# Designing a minibinder for a cyanobacterial protein

An exposed strand poses two chemical problems for a binder: its backbone needs hydrogen-bond partners in place of water, and its side chains need neighbors of suitable shape and polarity. Here such a strand lies beside a helix in a putative restriction endonuclease domain-containing protein from Cyanobacteriota.

Target sequence: MPTAQTHSQDSVILLHNKSWQDFEQMDRLFSEVKRRLSFYQGTIELRMPGQDHKVFSGIIAFLLGLYCLDKGVWFLPTGSFTQKKPPEAAAEADESYCFGSRKPIPDLAIEIIFTSGSESKLLKYQALGVLEVWFWEDGVFKLYRLSDNGYQAIQSSLIPGLEDLDIQLLSRCVLIAETDMQTAVNELRKGI

Starting 63-residue minibinder: DDFEEFLRVLLAIYRFARDRAERNDDGEDERFIFEFEYAGKLVRVIANIDADGNIEIIVDDDR

The predicted pose of the binder on its target:
Amino acid sequence: MPTAQTHSQDSVILLHNKSWQDFEQMDRLFSEVKRRLSFYQGTIELRMPGQDHKVFSGIIAFLLGLYCLDKGVWFLPTGSFTQKKPPEAAAEADESYCFGSRKPIPDLAIEIIFTSGSESKLLKYQALGVLEVWFWEDGVFKLYRLSDNGYQAIQSSLIPGLEDLDIQLLSRCVLIAETDMQTAVNELRKGI
Amino acid sequence: DDFEEFLRVLLAIYRFARDRAERNDDGEDERFIFEFEYAGKLVRVIANIDADGNIEIIVDDDR
Repeated sequence: MPTAQTHSQDSVILLHNKSWQDFEQMDRLFSEVKRRLSFYQGTIELRMPGQDHKVFSGIIAFLLGLYCLDKGVWFLPTGSFTQKKPPEAAAEADESYCFGSRKPIPDLAIEIIFTSGSESKLLKYQALGVLEVWFWEDGVFKLYRLSDNGYQAIQSSLIPGLEDLDIQLLSRCVLIAETDMQTAVNELRKGI
Repeated sequence: DDFEEFLRVLLAIYRFARDRAERNDDGEDERFIFEFEYAGKLVRVIANIDADGNIEIIVDDDR
């Protein structure tokens, strides 16, 4: 008999037809609960990341940080802090960064996707003005760069300092790091 | 007050779905529908549990 699945999973709650005031009330009432909250066009999304989600988030943050330090790229991890543009949008990415200098809106937001619907998430980031959004989904990164006509899919980052980052190498290193961080670090550094 | 009660019901539904997902050995998609009164209106909450145990809860209320 197979055993019950033992790892925690991602959960999401969607509330539709809500106002910005409703979002602010929910944000206040849930301020002490670990979760990600966002708002766009009347939809509140409350995400509760599972354990596997948190593992990949930590790995990505570590490996990207290592790359930046080895290459001398100035970066500021801004974490999952809620970014707001009242009354239009709010988002809380899994990881976020400023590059070059501190900014009120991060240059990069990273979301880890275990559920469907990843592309619809871009509209809130477009409203906030986030320069690049990366999704980690099914073992790969999908990168998007903000242009005058919204986000366009890109194969490599256009953020100064990240242009030479091999996204396919990074993806492989994230997968390796799940079981062997030292090997992942060694492989990433070979591509630097 | 009414919003706090609403959130408590949502949390109870989430906990039910999480307990159900943890016990689901079949790995099949499941869908549960809950209806209750909130602020004088009938509210429908849909809890979807996918084969991997991911949970999506959608609130369908008319405002």

None of these binders has been made or tested; all structures and outcomes are computed.

The binder's third strand pairs with target Asp10, Val12 and Leu14, while its first helix lies across the target's strand and helix. Each design makes one substitution in the best design so far, and only improvements carry forward.

1. F6N replaces Phe6, which rests against target Leu15 from the binder's first helix. In a word, the prediction is worse. The variant has no reliable bound position, probably because a small polar amide cannot cover leucine as a phenyl ring does.

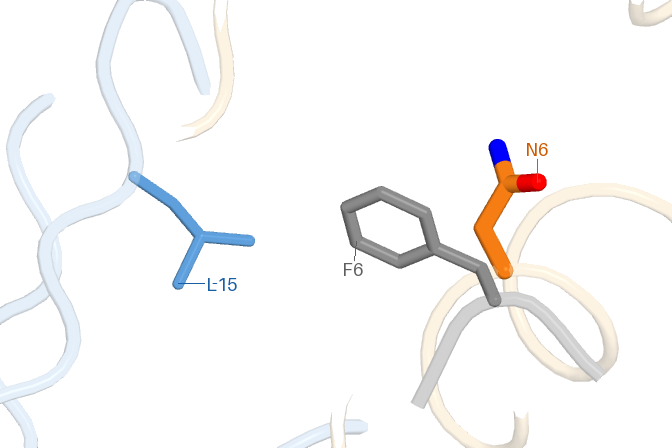
F6N beside target Leu15, with the old side chain gray, the new one orange and the target residue blue. The close-ups each come from a single predicted structure, whose polar contacts are dashed; the text counts only contacts that most of the models share.

2. L11A shortens the binder's helical Leu11, which only grazes target Phe30. This should leave binding about the same. Alanine makes no consistent contact, suggesting that the original touch contributes little. Leucine stays.

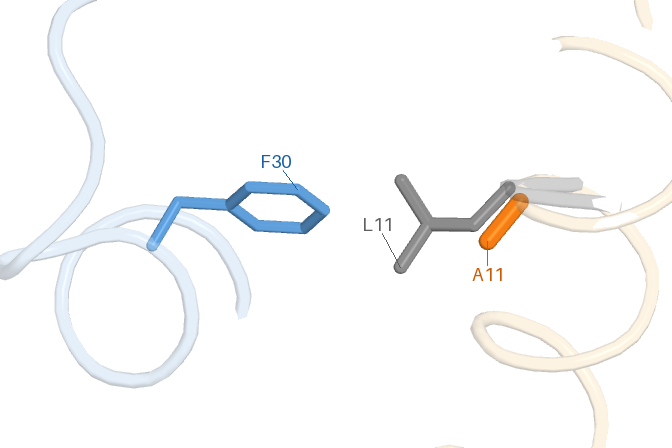
L11A beside target Phe30.

3. I57R changes the binder's third strand, where Ile57 forms backbone hydrogen bonds with target Val12 and Leu14 and nestles against Ile13. Predicted association is disfavored relative to the best design so far. The complex becomes uncertain, plausibly because a long, charged side chain suits this hydrophobic spot poorly.

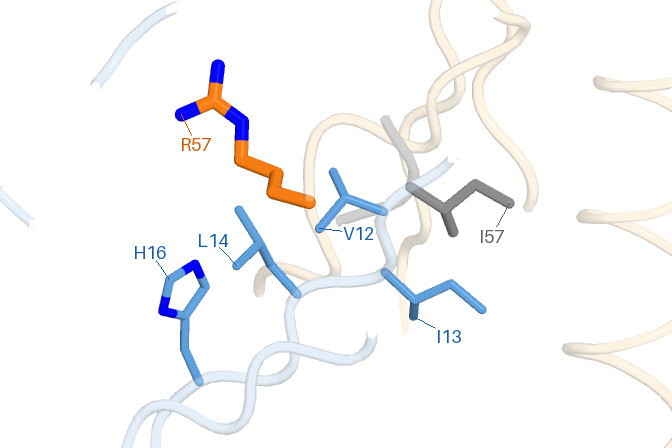
I57R laid onto the earlier design's pose, with target Val12, Ile13, Leu14 and His16.

4. F6H puts histidine in place of the binder ring that meets target Leu15. The substitution compromises predicted affinity, and no convincing bound arrangement emerges. Aromaticity alone seems insufficient, since histidine is aromatic but smaller and more polar than phenylalanine.

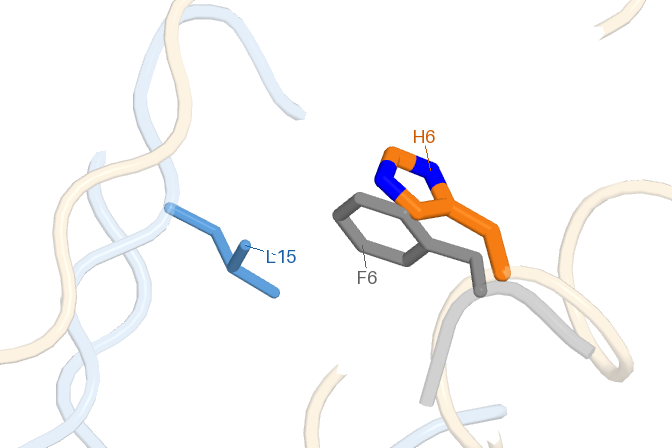
F6H beside target Leu15.

5. L7S replaces the binder's helical Leu7, which leans on target Leu29 and Phe30. The variant is predicted to underperform the best design so far. Its placement is unreliable, and serine is probably too short and polar to cover this greasy stretch of helix.

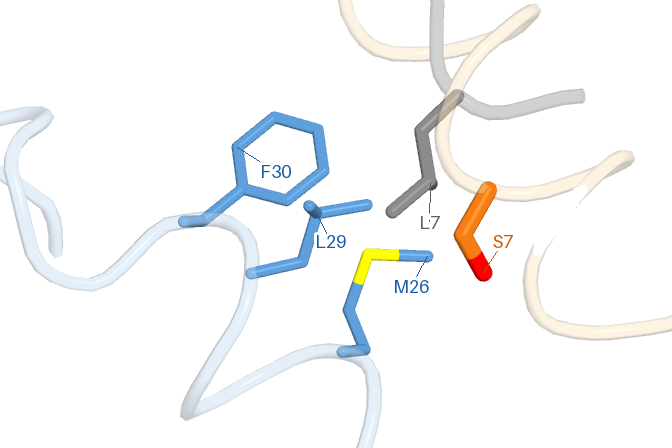
L7S with target Met26, Leu29 and Phe30.

6. R63Y changes the binder's last residue, a loop arginine that brushes target Asn17. The computed effect, in a word, is neutral. Tyrosine finds no lasting partner, so its ring apparently adds nothing here.

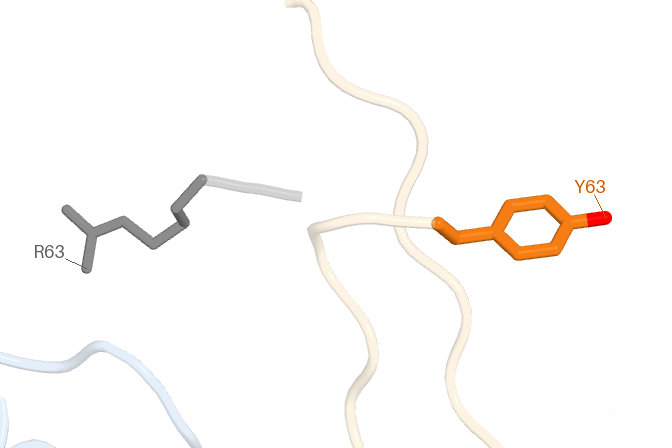
R63Y, with the old binder laid onto the new pose.

7. F3L replaces the binder's helical Phe3, which lies across target Gln25, Met26 and Leu29. Adding this substitution should weaken binding. The variant cannot be placed with confidence. Leucine is still hydrophobic, so the ring's breadth may be what matters.

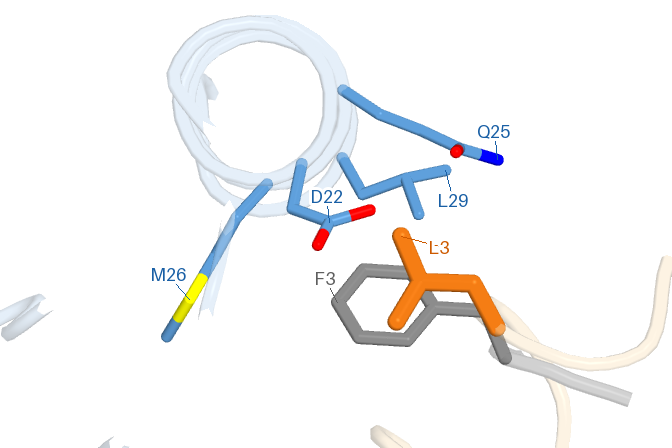
F3L with target Asp22, Gln25, Met26 and Leu29.

8. R63L swaps the binder's terminal arginine, in marginal contact with target Asn17, for leucine. Predicted association is on par with the best design so far. Like tyrosine, leucine makes no stable contact, suggesting that this end contributes little. Arginine stays.

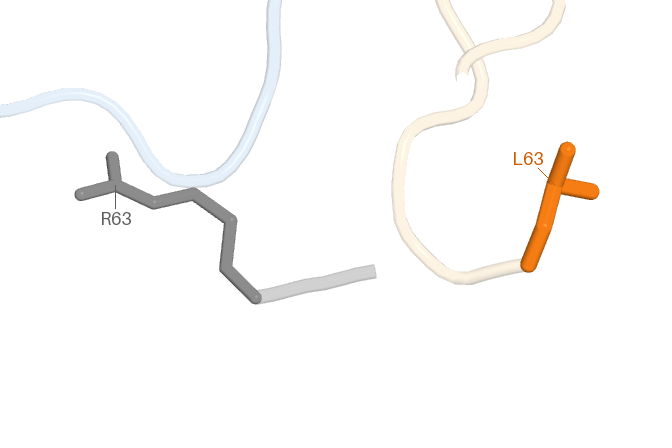
R63L, with the old binder laid onto the new pose.

9. F6Y adds a hydroxyl to the binder ring lying against target Leu15. The substitution boosts predicted affinity and carries forward. Tyr6 keeps that contact, and binder Asp62 gains a hydrogen bond to target Asn17. Unlike asparagine and histidine, tyrosine preserves the six-membered ring, which likely protects the packing, though the source of the gain is less clear.

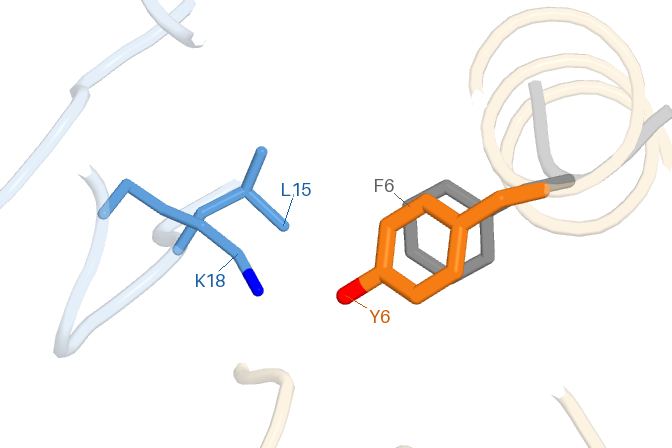
F6Y with target Leu15 and Lys18.

10. I57W enlarges binder Ile57, which pairs with the target backbone at Val12 and Leu14 and touches Ile13. The variant is predicted to fall far below the best design so far, with no trustworthy bound geometry. Together with the arginine result, this suggests that long or bulky side chains cannot fit while the strands stay paired.

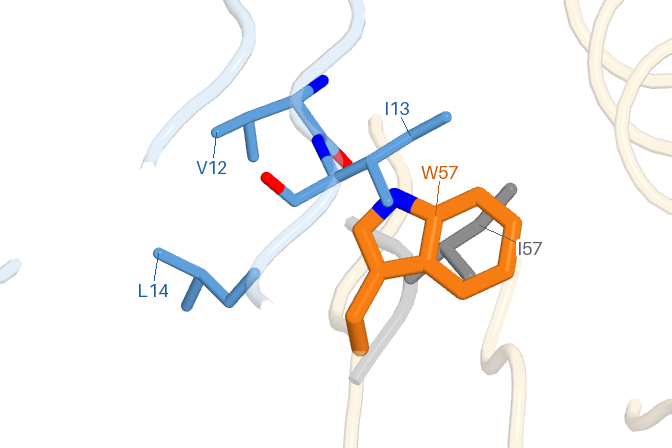
I57W laid onto the earlier design's pose, with target Val12, Ile13 and Leu14.

11. L10I moves the branch point of the binder's helical Leu10, which contacts target Leu15. The prediction, in short, is far better, and the substitution is kept. Ile10 now meets target Ile13, as does binder Tyr14. Binder Tyr6 reaches target Lys18, and binder Val59 adds a backbone hydrogen bond to target His16. Meanwhile, binder Leu7 loses target Phe30, and binder Asp62 loses its bond to target Asn17. The new shape may let the whole interface settle more favorably.

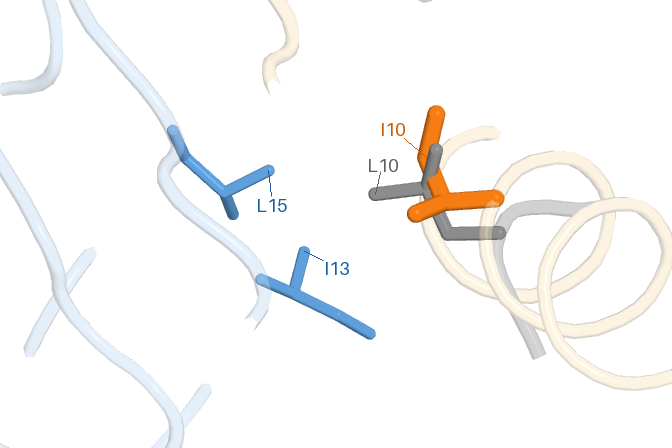
L10I with target Ile13 and Leu15.

12. I58V trims the binder's strand residue Ile58, which skims target Leu14 and His16. This should make little difference to binding. Val58 sits against target Leu14, while binder Phe3 loses target Met26. The changes may offset each other, and isoleucine stays.

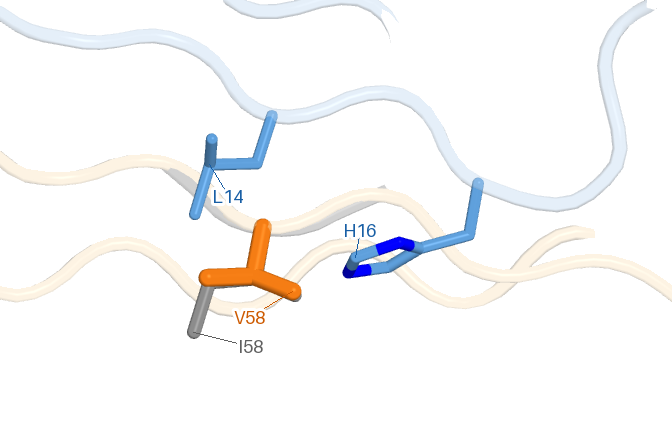
I58V with target Leu14 and His16.

13. N54D puts a charge on the binder's third strand, where Asn54 hydrogen-bonds to the backbone of target Asp10. Modelled association is level with the best design so far. Aspartate keeps the bond and contacts target Asp10 and Thr115, while binder Phe3 loses target Met26. Either similarly shaped residue seems to serve, and asparagine stays.

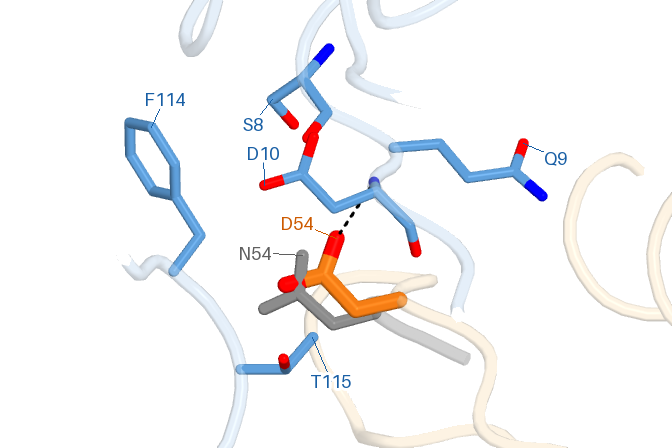
N54D with target Ser8, Gln9, Asp10, Phe114 and Thr115.

14. Y14F removes the hydroxyl from the binder's helical Tyr14, which hydrogen-bonds to target Ser11 and lies against Ser11, Ile13 and Met48. The substitution spares predicted affinity. The hydrogen bond disappears but the packing survives, so the ring probably does most of the work. Tyrosine stays.

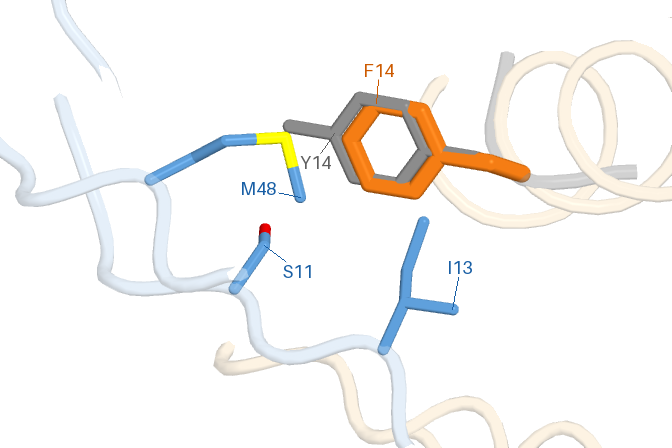
Y14F with target Ser11, Ile13 and Met48.

15. E56L replaces the binder's strand residue Glu56, which currently touches target Val12. The variant is predicted to outperform the best design so far and takes its place. Leu56 spans target Val12 and Leu14, likely shielding their nonpolar surfaces better than a charged side chain can.

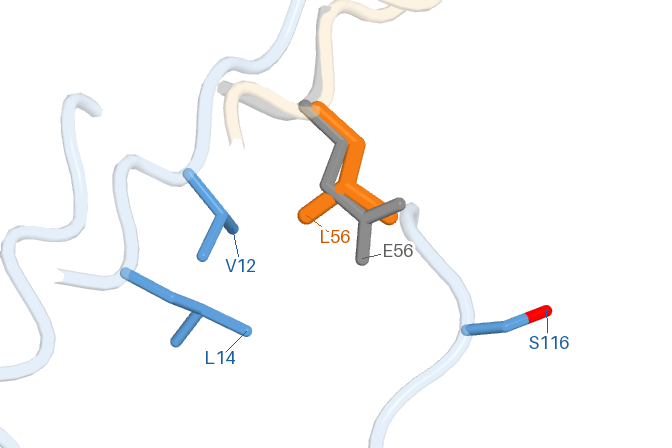
E56L with target Val12, Leu14 and Ser116.

16. L7K puts lysine at binder Leu7, which now rests on target Met26. The prediction, in brief, is far worse. Lys7 hydrogen-bonds to the backbone of target Leu29 and contacts Leu29 and Phe30. Binder Phe3 gains target Leu29, while binder Tyr14 loses target Ile13. The new contacts probably cannot repay the cost of taking a charge out of water. As with serine, polarity seems unwelcome here.

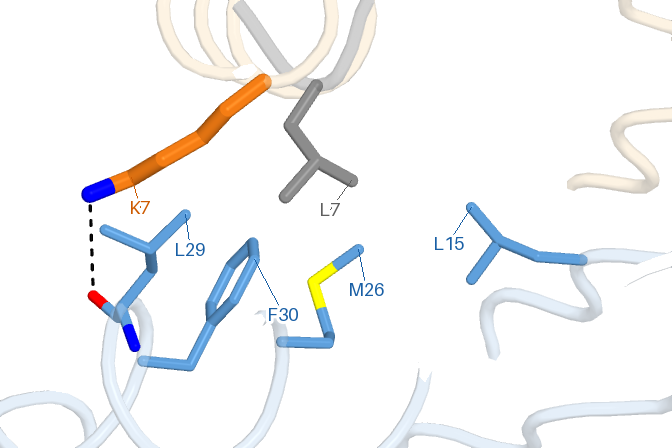
L7K with target Leu15, Met26, Leu29 and Phe30.

17. L56H replaces the binder leucine spanning target Val12 and Leu14. Adding it should make binding weaker. Histidine touches the same residues, so contacts alone do not explain the loss. Like glutamate, it may be too polar to match leucine on this surface.

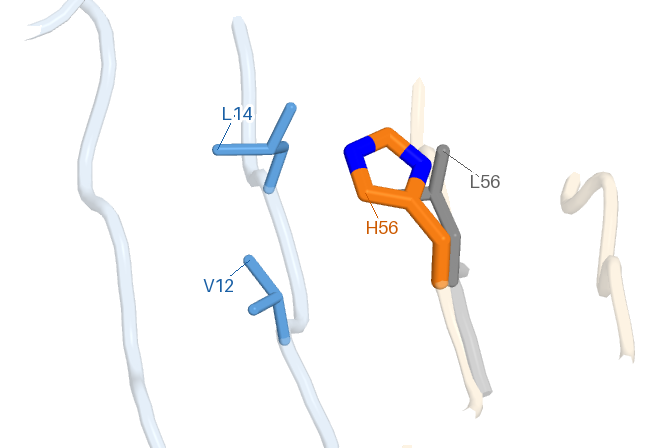
L56H with target Val12 and Leu14.

18. R20K changes Arg20 in the binder's first helix, which has no persistent target partner. Predicted association matches the best design so far. Lysine keeps the charge and likewise finds no partner, which probably explains the tie. Arginine stays.

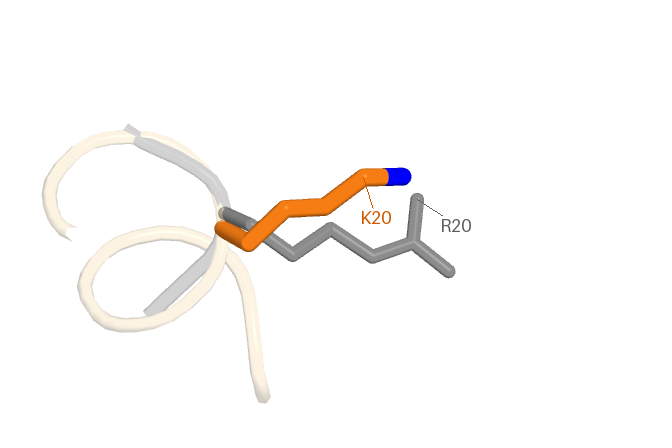
R20K in close-up, with no target residue near enough to draw.

The best design overall combines F6Y, L10I and E56L. It is predicted to bind far better than the start, with a confidently modelled interface.

Final sequence: DDFEEYLRVILAIYRFARDRAERNDDGEDERFIFEFEYAGKLVRVIANIDADGNILIIVDDDR

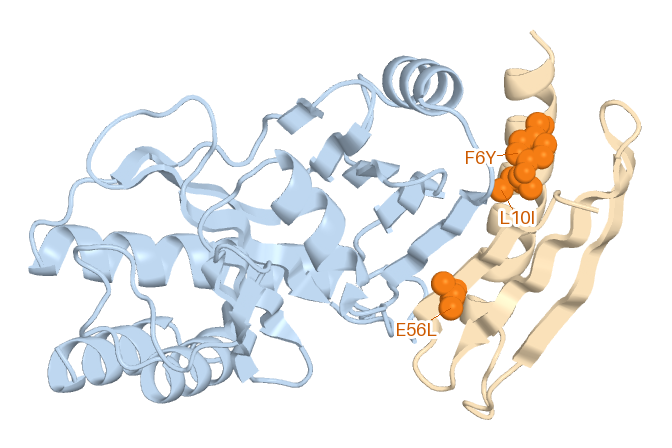
The final complex, with the target pale blue, the binder pale orange and the F6Y, L10I and E56L side chains as orange spheres.

For this target, the predictions favor a paired strand supported by closely fitted hydrophobic side chains. Binder Ile55, Ile57 and Val59 supply backbone hydrogen bonds to target Asp10, Val12 and Leu14. Binder position 57 favors a compact isoleucine against target Ile13, and position 56 a leucine over target Val12 and Leu14. At the edges, binder position 54 accepts asparagine or aspartate, and binder Asp61 forms a salt bridge with target Lys18.

On the binder's helix, the predictions favor a broad ring at position 3 and a nonpolar leucine at 7 against the target helix, with isoleucine at 10 and an aromatic ring at 14 against target Ile13. Position 6 does best with tyrosine, which in the final model touches and hydrogen-bonds to target Lys18. The predictions argue against shrinking the rings at binder positions 3 and 6, placing polar or charged residues at 7 and 56, and crowding position 57 with a long or bulky side chain.